The target is small ribosomal subunit protein uS7 from Buchnera aphidicola subsp. Baizongia pistaciae.

Target sequence: MPRRRGIGHRKILSDPKFSSEMVAKLINIIMVDGKKSIAEEIVYQALTMLAKKIGKPELEVLELALENVRPTVEVKSRRVGGSTYQVPIEVRPVRRHALAMRWIVHSARKRIDKSMIIRLSNELSDAIENKGSAVKKREDVHRMAEANKAFAHYRW

Starting nanobody, numbered sequentially along the chain: QVQLVESGGGSVQAGGSLRLSCVASGDISRINIVGWFRQAPGKEREGVAALHVRIGKTYYADSVKGRFTVSLDNAKNTVYLQMNSLKPEDTALYYCAALVRIGYGDDYGVYAVYWGQGTQVTVSA

All structures and outcomes below came from computational prediction, and none was measured in a laboratory.

## Mutant 1: N32K, I55S

The swaps changed the nanobody's Asn32 in CDR1 and Ile55 in CDR2, whose contacts were unknown because the starting design could not be placed reliably. The pair was predicted to be beneficial and became the parent, the design on which further swaps were made. Lys32 grazed target Trp156, while Ser55 had no stable partner. These sparse contacts did not explain the gain.

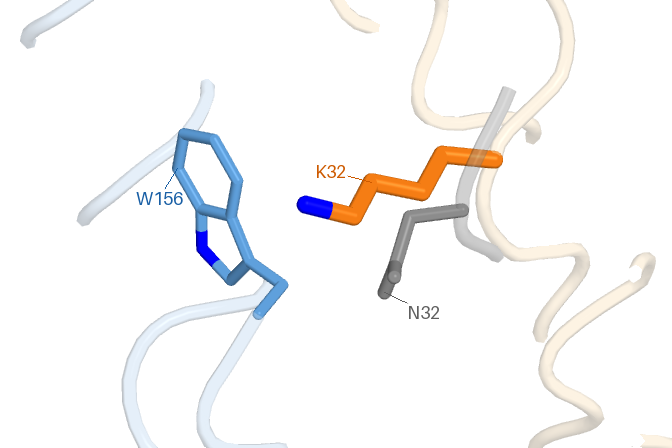
N32K beside target Trp156, with the old side chain gray, the new one orange and target residues blue. These views use one predicted model apiece and draw its polar contacts as dashes; the text counts only contacts that most of the models share.

## Mutant 2: Y111P

Tyr111 in CDR3 lay against target Met144 and Trp156. With proline there, the nanobody was predicted to bind more tightly, and this mutant became the parent. Pro111 kept both contacts and added target Ala147. Its compact ring may have fitted closer to the helix while stiffening the loop.

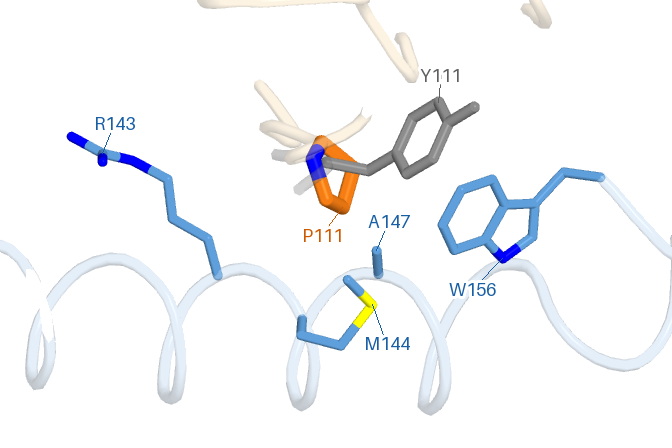
Y111P with target Arg143, Met144, Ala147 and Trp156.

## Mutant 3: A50P, L99M

Ala50 in CDR2 touched target Tyr154, and Leu99 in CDR3 rested on target Phe151 and Trp156. The predicted effect was negative, so the parent stayed. Both new residues kept those partners, but the nanobody shifted. It gained a salt bridge from Arg45 to target Glu146 and contacts through Ile102, while Ala97, Val110 and Pro111 lost packing against target Phe151, Asp140 and Met144, respectively. The new contacts apparently did not make up for those lost.

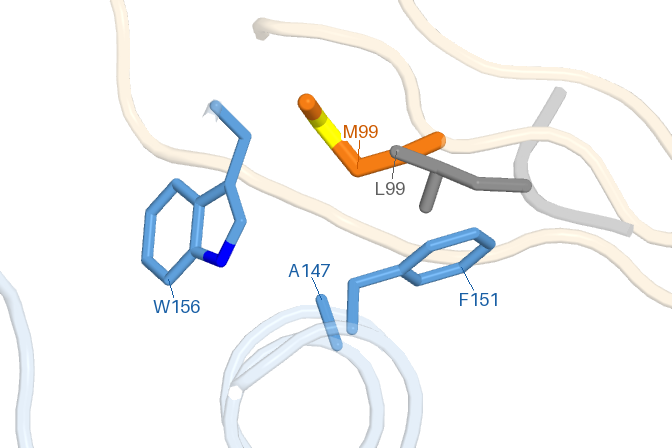
L99M with target Ala147, Phe151 and Trp156.

## Mutant 4: I102E, V110N, V113K

In CDR3, Ile102 brushed target Arg143, Val110 lay against target Asp140 and Arg143, and Val113 met target Glu146, Ala147 and Phe151. This mutant was predicted to be strongly deleterious, and no dependable binding arrangement emerged. Although the new charges looked complementary to Arg143 and Glu146, losing three nonpolar side chains probably cost more than charge pairing could repay.

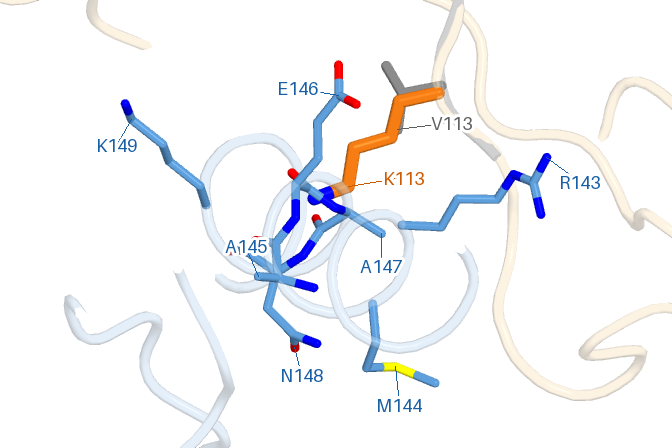
V113K overlaid on the parent's pose, with target Arg143 through Lys149.

## Mutant 5: Y59I, L99I, V110T

Tyr59 in CDR2 packed against target Tyr154, Leu99 against target Phe151 and Trp156, and Val110 against target Asp140 and Arg143. Binding was predicted to be much weaker, with the nanobody's position now uncertain. The last two swaps looked conservative, but isoleucine branches differently from leucine and threonine adds polarity. Either change, or the loss of the tyrosine ring, could have spoiled the fit.

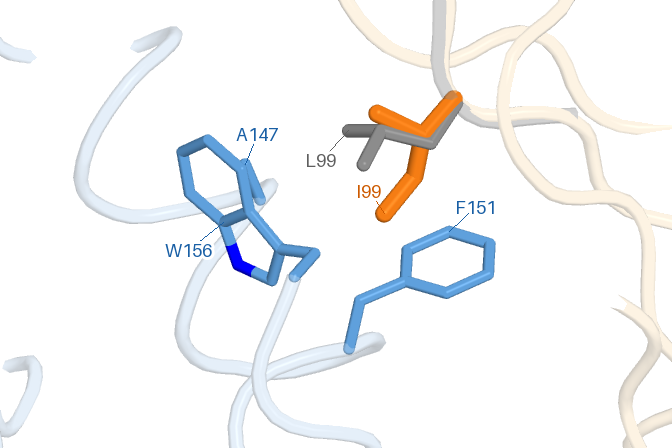
L99I on the parent's pose, with target Ala147, Phe151 and Trp156.

## Mutant 6: G35R

The nanobody's Gly35, at the end of CDR1, made only glancing contact with target Phe151. Arginine there had a large negative predicted effect and left no credible complex. Glycine probably provided room for the target's ring, which a long, charged side chain would have crowded.

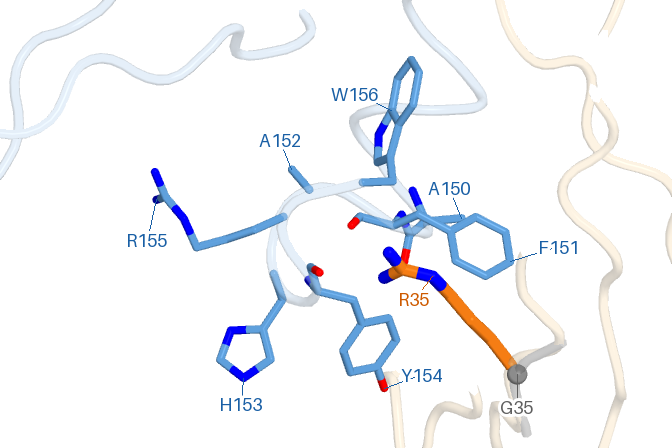
G35R superimposed on the parent's pose, with target Ala150 through Trp156.

## Mutant 7: L99F, P111Y, V113Y

Three CDR3 residues became aromatic. Leu99 had touched target Phe151 and Trp156, Pro111 target Met144, Ala147 and Trp156, and Val113 target Glu146, Ala147 and Phe151. The combination was predicted to be highly deleterious, and the nanobody could no longer be positioned with confidence. Three large rings may have overfilled a closely fitted surface.

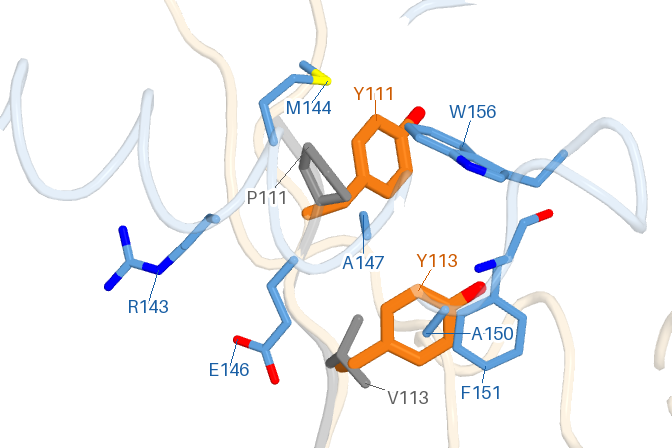
V113Y and P111Y on the parent's pose, with target residues including Met144, Ala147, Phe151 and Trp156.

## Mutant 8: K32G, Y59T

Lys32 had no lasting target contact in this parent, whereas Tyr59 leaned on target Tyr154. The mutant was predicted to bind far more weakly and had no well-defined placement. Losing the tyrosine's broad packing surface was a plausible cause, though glycine could also have loosened CDR1.

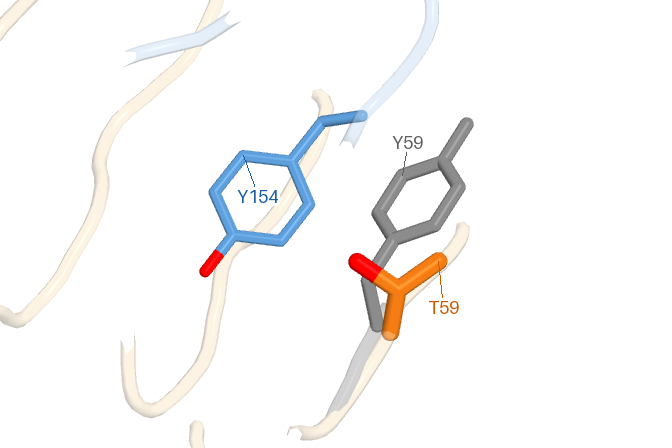
Y59T overlaid on the parent's pose, beside target Tyr154.

## Mutant 9: G35P, D107G

Gly35 lightly touched target Phe151. Asp107 in CDR3 formed a salt bridge with target Lys136 but also sat near the like charge of target Asp140. The predicted effect was strongly negative, and the binding mode became unclear. Proline may have distorted the strand at position 35, or losing the salt bridge may have outweighed any relief from repulsion.

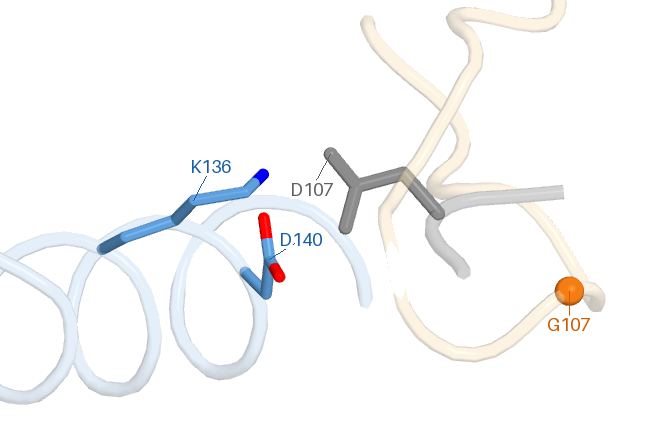
D107G on the parent's pose, with target Lys136 and Asp140.

## Mutant 10: K32V

This swap changed only the nanobody's Lys32, which had no consistent target partner. It was predicted to be neutral, and the parent was retained. Val32 likewise made no persistent contact, suggesting that lysine's charge and reach mattered little in this parent.

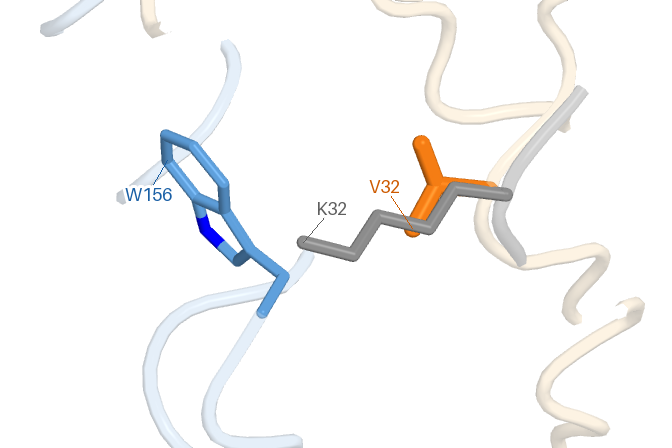
K32V near target Trp156.

## Mutant 11: R101I, G105R, G109M

In CDR3, neither Arg101 nor Gly105 engaged the target steadily, and Gly109 just skimmed target Met144. Together the swaps were predicted to be strongly beneficial, making this the new parent.

Ile101 and Met109 both packed against target Trp156, and Arg105 formed a salt bridge with target Asp140. The nanobody's unchanged Tyr108 gained a hydrogen bond to Asp140 and packing against Asp140 and Met144, while Val113 lost touch with target Glu146. Covering the tryptophan and pairing the acid probably both helped, but no single swap could be credited.

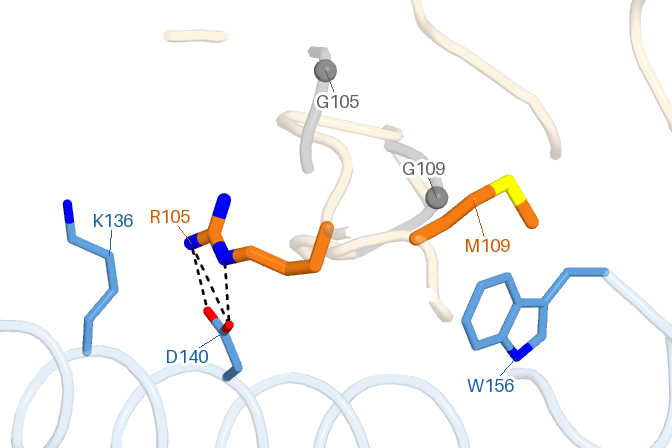
G109M and G105R with target Lys136, Asp140 and Trp156.

## Mutant 12: A50Y, R105Y

Ala50 contacted target Tyr154, and Arg105 paired with target Asp140. With tyrosine at both positions, much weaker binding was predicted.

Tyr50 kept the Tyr154 contact, reached target Phe151 and hydrogen-bonded to the backbone of target His153, and nearby CDR2 residues gained contacts too. However, Tyr105 offered Asp140 only a hydrogen bond, Tyr108 lost its own bond to that acid, and Ala97 left Phe151. A hydrogen bond that the parent's Lys32 made to the backbone of target Trp156 also disappeared. The extra CDR2 contacts seemingly could not offset these losses.

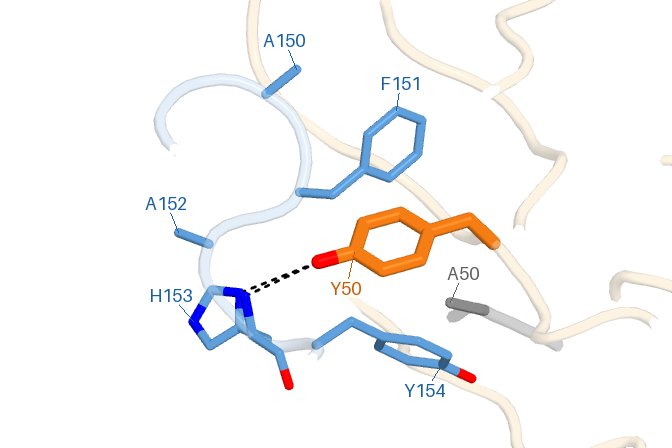
A50Y with target Ala150 through Tyr154.

## Mutant 13: I33Y

Ile33 in CDR1 nestled against target Phe151, Tyr154 and Trp156. Tyrosine was predicted to be severely deleterious. It kept all three partners and added a hydrogen bond to the Tyr154 backbone, but the nanobody's Lys32 lost its bond to the Trp156 backbone. The larger ring may have displaced the end of the target chain.

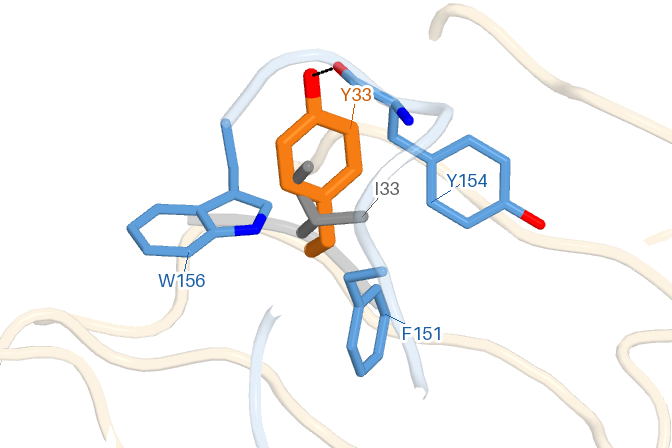
I33Y with target Phe151, Tyr154 and Trp156.

## Mutant 14: Y59R, I102Q, V113F

Tyr59 packed against target Tyr154 and hydrogen-bonded to its backbone. Ile102 rested on target Arg143, and Val113 on target Ala147 and Phe151. The predicted effect was large and negative, with no trustworthy complex. Lost packing at 59 or 102, or crowding at 113, could each have contributed.

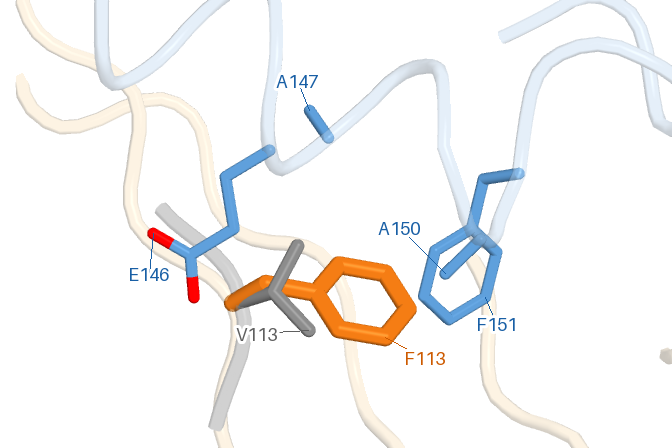
V113F superimposed on the parent's pose, with target Glu146, Ala147, Ala150 and Phe151.

## Mutant 15: P111Y

This swap restored the starting residue at a position where Pro111 touched target Arg143, Met144, Ala147 and Trp156. The nanobody was predicted to bind much more weakly. Tyr111 hydrogen-bonded to target Asn148 but no longer met Arg143 or Trp156. Ile101 and Lys32 also lost their hold on Trp156, and Arg105 came near the like charge of target Lys136. Despite added contacts from Ala112 and Val113, tyrosine appeared to disrupt the cluster around the tryptophan.

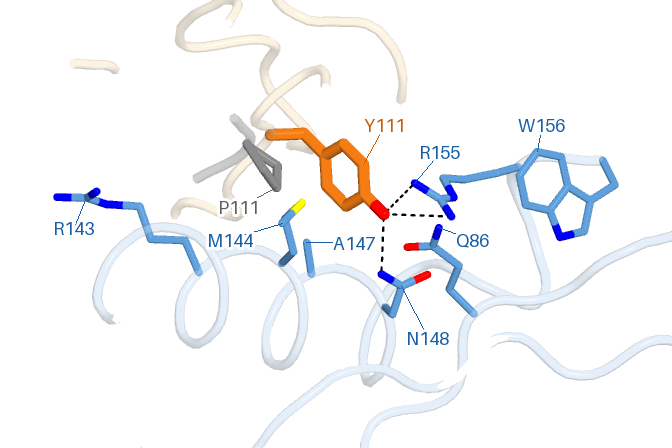
P111Y with target residues including Met144, Ala147, Asn148 and Trp156.

## The resulting design and the target's preferences

Mutant 11 was the best overall, carrying N32K, I55S, R101I, G105R, G109M and Y111P. It was predicted to bind far more tightly than the starting nanobody, although its modelled interface was only moderately certain.

Final sequence: QVQLVESGGGSVQAGGSLRLSCVASGDISRIKIVGWFRQAPGKEREGVAALHVRSGKTYYADSVKGRFTVSLDNAKNTVYLQMNSLKPEDTALYYCAALVIIGYRDDYMVPAVYWGQGTQVTVSA

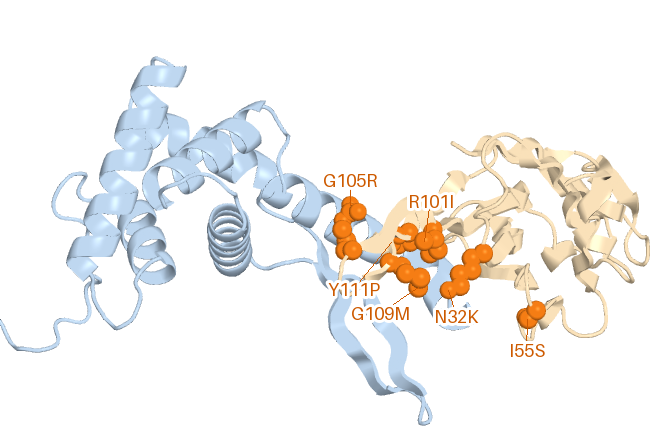
The final complex, with the target pale blue, the nanobody pale orange and side chains that differ from the start as orange spheres.

The predictions favored nonpolar cover for the target's aromatic Phe151, Tyr154 and Trp156. The nanobody's Ile33 touched all three and Leu99 joined Phe151 to Trp156, while Ile101, Met109 and Pro111 further enclosed the tryptophan. Ala50 and Tyr59 met Tyr154, and Tyr59 and Lys32 supplied hydrogen bonds to the target backbone.

Along the target helix, the favored design used compact Pro111 and Val113 against Ala147, framework Phe37 and Trp115 against Ala150, and Ile102 against Arg143. Target Asp140 was served by a positive charge at 105, a hydrogen bond from Tyr108 and packing from Val110.

Single swaps argued most clearly against tyrosine at nanobody positions 33 and 111 and arginine at 35. Replacing Leu99, Tyr59, Val110 or Val113 was also disfavored, but only ever in combination with other swaps. Overall, the predictions favored a close nonpolar fit around Trp156 and charge pairing at Asp140 over larger side chains that gained a hydrogen bond while disturbing their neighbors.